Designing a minibinder for a Pseudonocardiaceae L,D-TPase catalytic domain-containing protein

Target sequence: MSSIRARASAVTALAMTAFGLVATPALASAARTPCDTAARACVDLNTQQAWLQHNGIIDYGPVPVRTGRPEAPTDPGTFRVTFKDLHHVSTIFNNAPMPYSVFFNGGDAFHEGSLTDPSHGCVHLSTAAAQTFFSTLQPSDEVQVVTG

Starting binder: DAAEALLALMEKYSANELFEAFKKLTKRRGIKGEVSDEAADKILRAFRKENGIPEKDMAGLKEFFRQFLKAQQSRP

Modelled complex:
């Protein structure tokens, strides 16, 4: 900078320029999920990530997920949490455990499960993420599953 | 419609309490999966009277029960 000394420092200019130049695009830099702001939980099938948010503000995530296999995909769409079941078991899968289940579309739930093996439609989460989703989500909360 | 009836029900009643009540009910009756609409209606008419749930909430109760039965057949 030239110190024009012009009294400039006031560079009020500074006020304008520096502020303008330093103004990170706050909205652009604000972390946003790929879901609408109405979603309390967001699942991105493309990136295999999920978040919790409120009014578009990220509360938690991204966290990795593993969703349905091609033959039994996790459906994209807008859903609502129906109920939660801490120690759910799938009776038709030989009482396979589904810890921390949060149901949002019939038999599809968030639950603790493998992040390497695809599900049959559920959204698998790590243990810590499943606990957080379970404690945070409530019946009627909106769940969005998007492609991207 | 059914989705609206379900949401209205969940605003009035605890989904967790309904869920636990249906777990007990289906276990007592040996229900493991889908039931006919006729059977569900009969079961739910008795259930709503037992629990003081007015008939106007029957549509939401039916949809909640349908979702509950699908959850019992979840595919992890």
């Amino acid at each position: 900078m030239s110190s024009i000394r012009a009294r400039a420092s006031a560079v009020t200019a500074l006020a304008m320029t520096a502020f303008g130049l330093v103004a990170t695009p706050a909205l652009a830099s604000a972390a946003r999920t790929p879901c609408d702001t109405a979603a309390r939980a967001c699942v991105d099938l493309n990136t295999q990530q999920a978040w919790l948010q409120h009014n578009g503000i990220i509360d938690y995530g991204p966290v990795p997920v593993r969703t349905g296999r091609p033959e039994a995909p996790t459906d994209p769409g807008t859903f609502r949490v129906t109920f939660k079941d801490l120690h759910h078991v799938s009776t038709i899968f030989n009482n396979a455990p589904m810890p921390y289940s949060v149901f949002f579309n019939g038999g599809d739930a968030f639950h603790e499960g493998s992040l390497t093996d695809p599900s049959h439609g559920c959204v698998h989460l790590s243990t810590a993420a499943a606990q957080t989703f379970f404690s945070t989500l409530q019946p009627s909360d909106e769940v969005q599953v998007v492609t991207g | 419609d059914a989705a609206e009836a379900l949401l209205a029900l969940m605003e009035k009643y605890s989904a967790n309490e309904l869920f636990e009540a249906f777990k007990k009910l289906t276990k007592r009756r040996g229900i493991k999966g889908e039931v006919s609409d006729e059977a569900a209606d009969k079961i739910l008419r008795a259930f709503r009277k037992e629990n003081g749930i007015p008939e106007k909430d029957m549509a939401g109760l039916k949809e909640f029960f349908r979702q509950f039965l699908k959850a019992q057949q979840s595919r992890p």

All structures and binding outcomes here were computed, and none was measured in an experiment.

Trial 1. Changing the binder's Gln67 to Arg was predicted to be highly detrimental to binding, relative to the starting design. From helix 4, the glutamine had rested against the target's Thr82 and Phe83 and hydrogen bonded to its Gly106 backbone. Arginine lost that bond and only grazed the other two residues, which suggests that a longer, charged side chain could not take the amide's place.

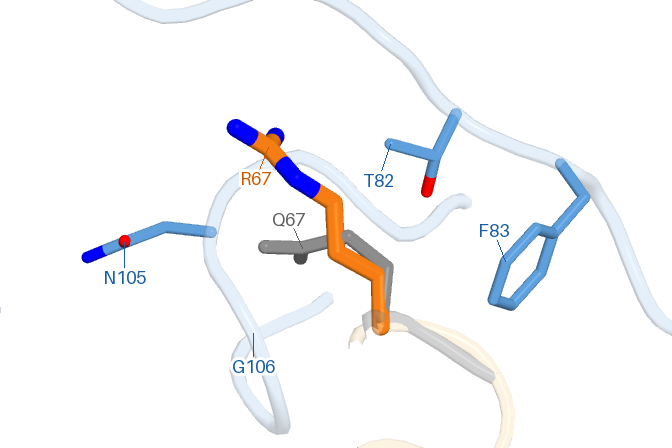
Binder Gln67 to Arg, with the old side chain in gray, the new one in orange and target Thr82, Phe83, Asn105 and Gly106 in blue. The close-ups each come from a single predicted structure, whose polar contacts are dashed; only those that persist from model to model count as bonds in the text.

Trial 2. Take Leu7 to Val, Phe19 to Leu and Ser74 to Tyr. Together they badly hurt predicted binding. The smaller residues at 7 (helix 1) and 19 (helix 2) kept target Arg80 and Phe83, respectively, but lost Ser140 and Asp85. In the binder's tail, Ser74 had hydrogen bonded to target His88 and Ser90 and nestled against Met98, Phe103 and Gly107. Tyrosine kept only the Gly107 contact, perhaps because its ring did not fit.

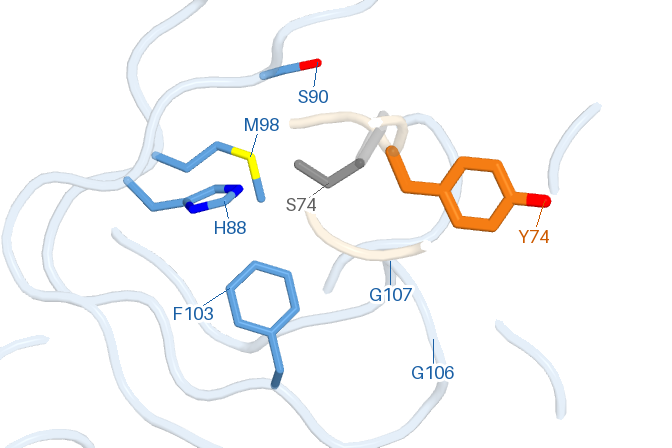
Binder Ser74 to Tyr, among target His88, Ser90, Met98, Phe103 and Gly107.

Trial 3. Phe19 to Trp, Lys70 to Arg and Ala71 to Pro made the binder far less potent in prediction than the best design so far. The original residues had touched target Phe83, Asp85, His88, Phe103 and Gly106, but the variant could not be placed reliably. Proline lacks a backbone NH and may have disrupted helix 4, although its effect was not separated from the others.

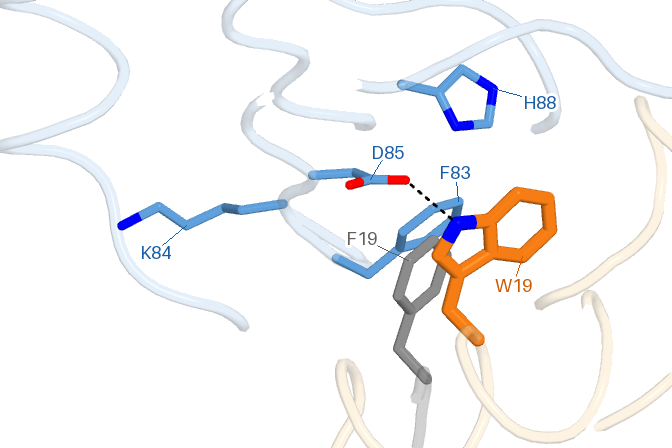
Binder Phe19 to Trp, beside target Phe83, Lys84, Asp85 and His88.

Trial 4. For Leu6 to Phe, the computed call was much worse. This helix 1 leucine had only brushed target Thr82, and the ring made fuller contact. However, binder Met10 lost target Thr82 and Ser140, and binder Ala71 lost its backbone hydrogen bond to target His88. The added bulk may have shifted how the helices sat.

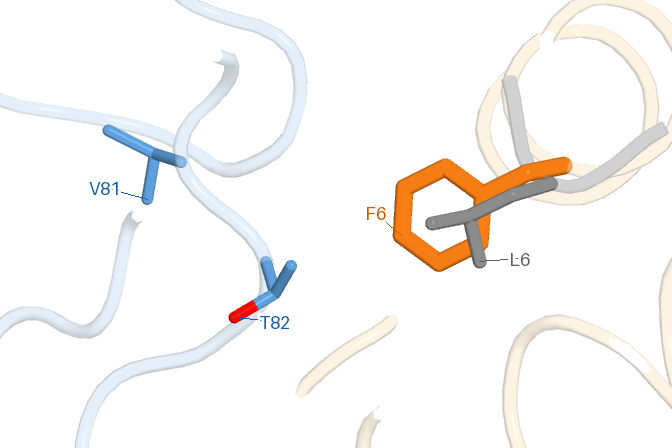
Binder Leu6 to Phe, near target Val81 and Thr82.

Trial 5. Phe64 to Val, in helix 4, was predicted to be detrimental to binding. Valine still touched target Phe83, but binder Gln67 and Ala71 no longer did, and Met10 lost target Ser140. Binder Pro76 did gain a contact with target Ala96. The large ring at 64 probably helped organize the hydrophobic cluster around target Phe83, which a short, branched residue would do less well.

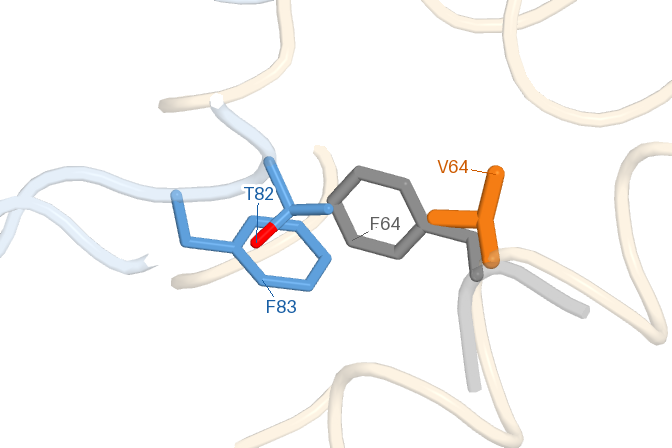
Binder Phe64 to Val, with target Thr82 and Phe83.

Trial 6. Consider Leu6 to Asn. It sharply reduced modelled binding. Both residues merely skimmed target Thr82, so the contacts did not explain the drop. Since an aromatic and a polar replacement both fared poorly, leucine may have mattered for the packing of the binder's own helices.

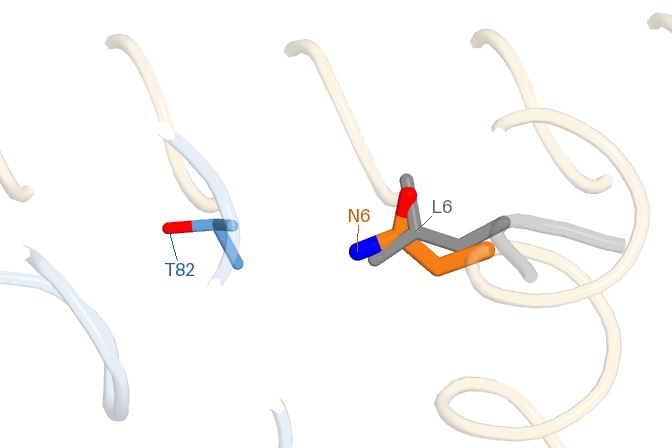
Binder Leu6 to Asn, next to target Thr82.

Trial 7. Ala71 to Val, Gln73 to Asp and Ser74 to Asp left the binder with far lower expected potency. Val71 lost the backbone hydrogen bond to target His88, and Asp73 hardly reached target Ile92. Asp74 hydrogen bonded to target His88 and Ser90 but lost Phe103. Binder Arg75 gained bonds to the target backbone while Gln67 and Gln72 lost their hydrogen bonds, suggesting that this whole stretch had settled differently.

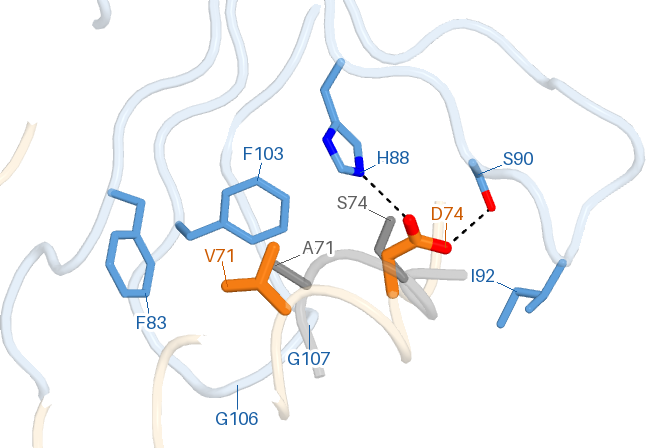
Binder Ser74 to Asp and Ala71 to Val, with target Phe83, His88, Ser90, Ile92 and Phe103.

Trial 8. For Gln72 to Leu, the predicted verdict was better, and this became the best design so far. Near the end of helix 4, Gln72 had bonded to target Thr91 through its backbone. Leucine kept that hydrogen bond and added one between the two backbones. Its side chain cannot hydrogen bond, so the benefit was presumably indirect, perhaps through steadying the helix end.

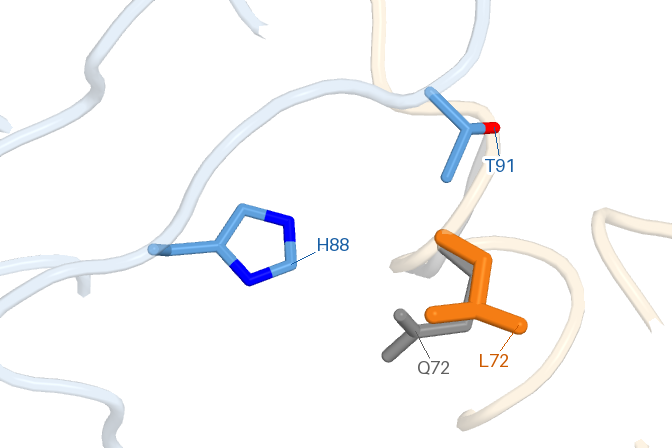
Binder Gln72 to Leu, beside target His88 and Thr91.

Trial 9. Ala15 to Trp, Phe19 to Tyr and Ala71 to His were predicted to be very detrimental relative to the Leu72 design. On helix 2, Trp15 reached target Thr82 and Phe83 as well as Pro139, and Tyr19 added a hydrogen bond to target Asp85. On helix 4, though, positions 71 and 67 lost their bonds to target His88 and Gly106. The larger rings may have gained contact at the cost of displacing that helix.

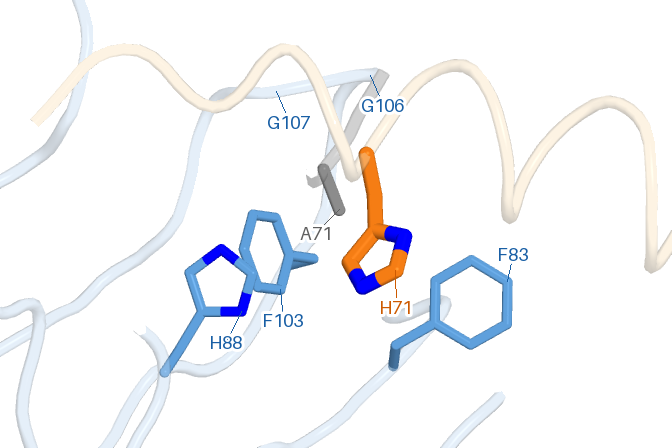
Binder Ala71 to His, among target Phe83, His88, Phe103 and Gly106.

Trial 10. Now take Arg45 to Glu. It greatly hurt predicted binding. Neither residue made lasting contact with the target from this helix 3 position, so the interface offered no explanation. Reversing the charge might have upset interactions within the binder.

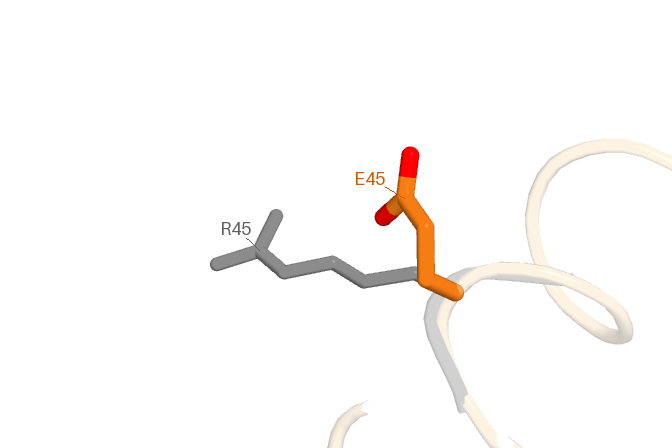
Binder Arg45 to Glu, with no target residue near enough to draw.

Trial 11. Gln73 to Glu left predicted potency about equal to that of the best design so far, and it was not kept. Both residues lay against target Ile92 from the end of helix 4. They are nearly the same shape, so reach may have mattered more here than charge.

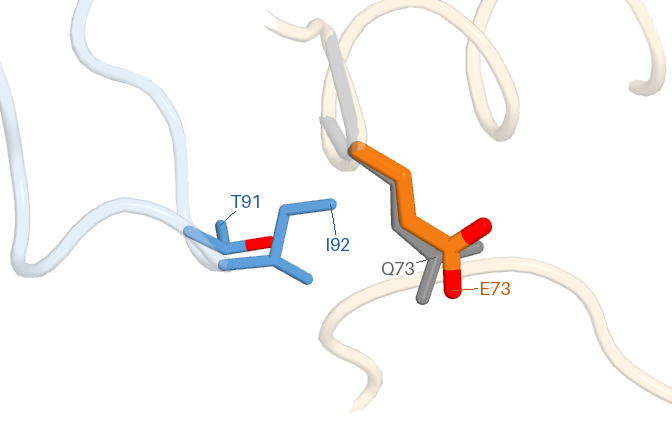
Binder Gln73 to Glu, with target Thr91 and Ile92.

Trial 12. For Phe19 to Ala, Lys42 to Arg and Ser74 to Ala, the computed call was better, and all three were carried forward. Ala19 still touched target Phe83 but no longer Asp85, while position 42 in helix 3 stayed off the interface. Ala74 gave up serine's hydrogen bond to target His88, yet kept its backbone bond to Ser90 and its fit against Met98, Phe103 and Gly107. Binder Asn16 gained a bond to the target's Lys84 backbone, and binder Gln67 lost target Phe83. A methyl group may have suited the partly hydrophobic site at 74, or trimming 19 may have let helix 2 settle, but no change was tested alone.

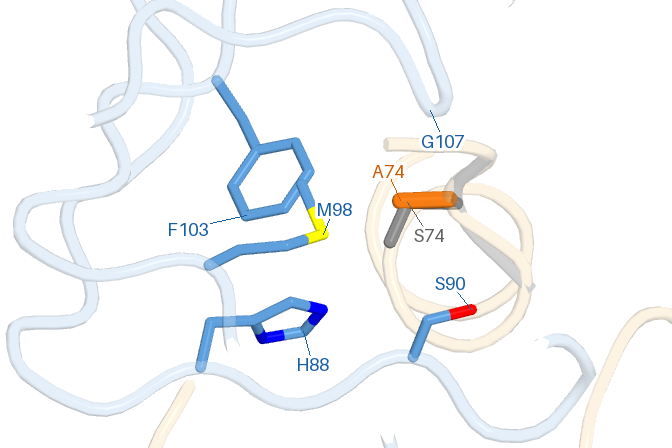
Binder Ser74 to Ala, among target His88, Ser90, Met98, Phe103 and Gly107.

Trial 13. Glu11 to Lys, Glu17 to Lys and Glu34 to Leu were expected to be detrimental to binding, compared with that new design. These positions, in helix 1, helix 2 and a loop, had no stable target contacts before or after. Removing three acids and adding two lysines made the binder considerably more positive, which is a possible cause that the contacts could not confirm.

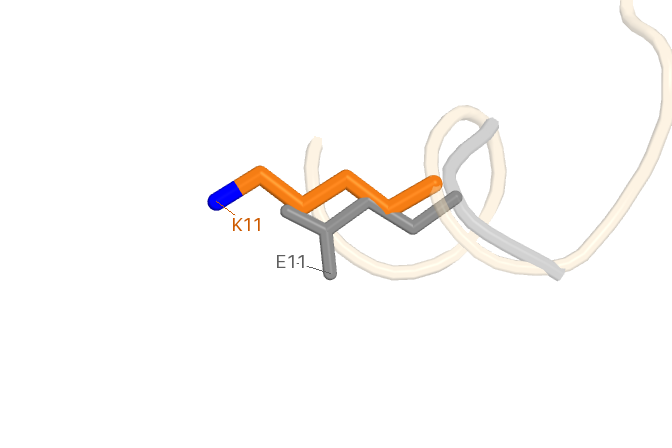
Binder Glu11 to Lys, with no target residue within drawing range.

Trial 14. Consider Arg75 to Asn. It severely hurt modelled binding. This tail arginine had lain against target Phe93 and His120, and with asparagine there was no dependable bound arrangement. Arginine's long chain and flat, charged end pair well with aromatic rings, and a short amide probably could not substitute.

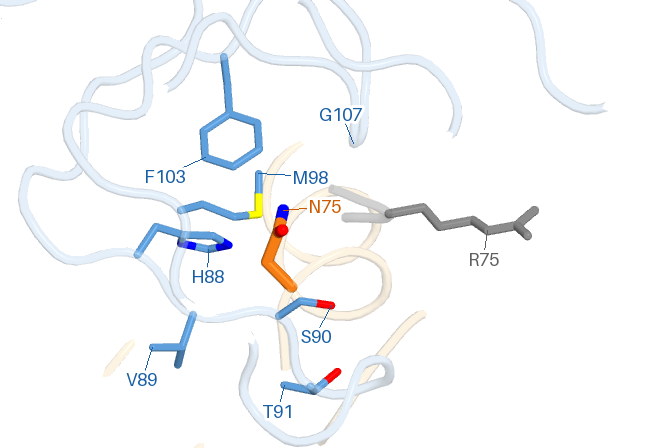
Binder Arg75 to Asn, laid onto the earlier design's pose, near target His88, Ser90, Thr91 and Met98.

Trial 15. Ala15 to Asp, Glu20 to Tyr and Arg75 to Ala rendered the binder far less potent by prediction, with no trustworthy placement on the target. Aspartate put a charge where alanine had touched target Pro139, and Ala75 removed most of the side chain that had met target Phe93 and His120. Either might have outweighed any relief from removing the acid at 20 near target Asp85, and the tyrosine could itself have hurt.

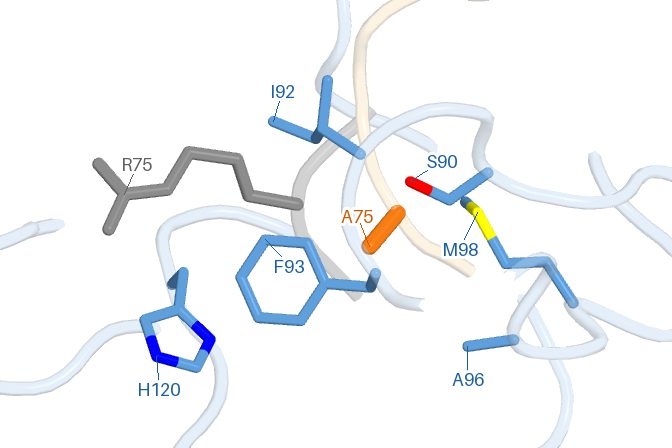
Binder Arg75 to Ala, laid onto the earlier design's pose, with target Ile92, Phe93, Met98 and His120.

Trial 16. For Glu20 to Ile, Lys32 to Glu and Ala71 to Leu, the prediction was much worse, and the binder's position became uncertain. Glu20 had sat near target Asp85, and the loop residue Lys32 had made a backbone hydrogen bond to target Thr91. Ala71 had fitted against target Phe83 and Phe103. Crowding there was a plausible contributor, since the Pro, Val and His variants had also fared poorly.

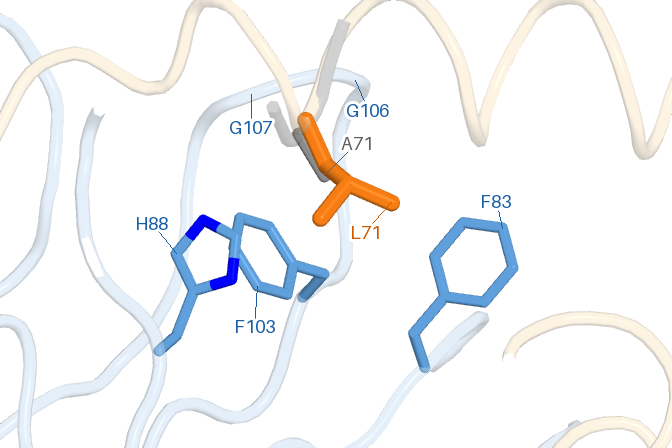
Binder Ala71 to Leu, among target Phe83, His88, Phe103 and Gly107.

Trial 17. Asn16 to Val, Lys23 to Ala and Ala74 to Leu were computed to be strongly detrimental to binding. No reliable complex emerged. The first two changes removed the helix 2 groups that had hydrogen bonded to target Lys84 and formed a salt bridge with target Asp85. Leucine may also have overfilled the site against target Met98 and Phe103.

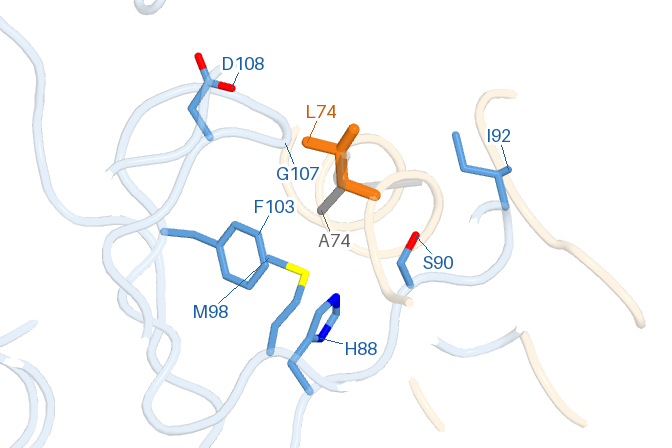
Binder Ala74 to Leu, laid onto the earlier design's pose, near target His88, Ser90, Met98 and Phe103.

Trial 18. Take Glu11 to Lys, Leu18 to Ile and Ala39 to Glu. They left predicted binding about the same and were not kept. None of these positions, in helices 1, 2 and 3, consistently touched the target, although binder Asn16 gained contact with target Pro139 and binder Phe64 with target Thr82. Lys11 was tolerated in this combination, which shifted net charge much less than trial 13 did.

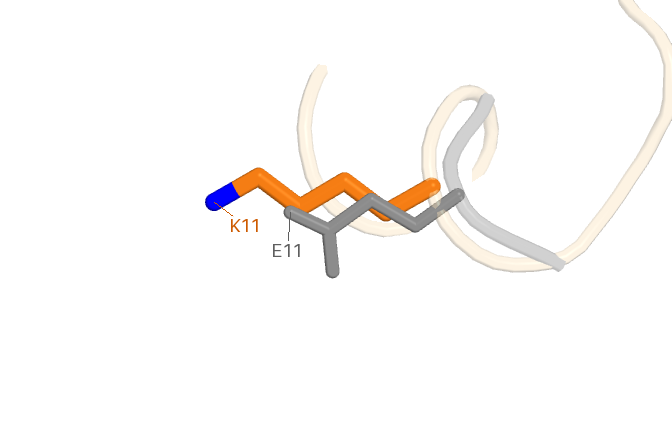
Binder Glu11 to Lys, too far from the target for any of its residues to appear.

Trial 19. Ala40 to Met left the binder about equally potent in prediction, so alanine stayed. Neither side chain had a persistent target contact from helix 3, and the extra hydrophobic bulk apparently added nothing to the interface.

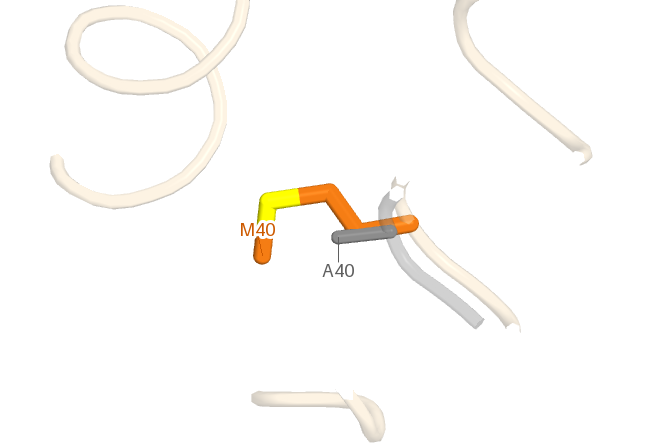
Binder Ala40 to Met, with no target residue close enough to show.

The best design overall carried Gln72 to Leu, Phe19 to Ala, Lys42 to Arg and Ser74 to Ala. It was predicted to bind far better than the start, with a confidently modelled interface.

Final binder: DAAEALLALMEKYSANELAEAFKKLTKRRGIKGEVSDEAADRILRAFRKENGIPEKDMAGLKEFFRQFLKALQARP

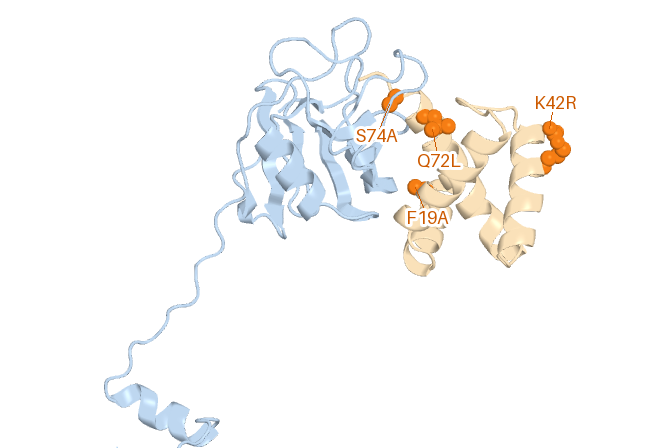
The final complex, with the target in pale blue, the binder in pale orange and the side chains that differ from the start as orange spheres.

The predictions favored an interface carried largely by binder helix 4 and the tail. That meant phenylalanines at 64 and 68 against target Phe83, glutamine at 67 bonding to target Gly106, leucine at 72 with its backbone bonded to target Thr91, and Gln or Glu at 73 against target Ile92. Binder Arg75 and Pro76 met target Phe93 and His120. Alanine was favored at binder positions 71 and 74, beside target Phe103, and sufficed at 19, though all that evidence came from combined changes. Further support came from binder Leu7, Met10 and Ala15 as nonpolar contacts, and from Asn16 and Lys23 as polar partners for the target's Lys84 backbone and Asp85.

The predictions argued against bulk at binder positions 71 and 74, shortening 64 or 75, and arginine at 67. They also disfavored replacing Leu6 or reversing the charge at 45, even though those binder residues made little or no contact with the target.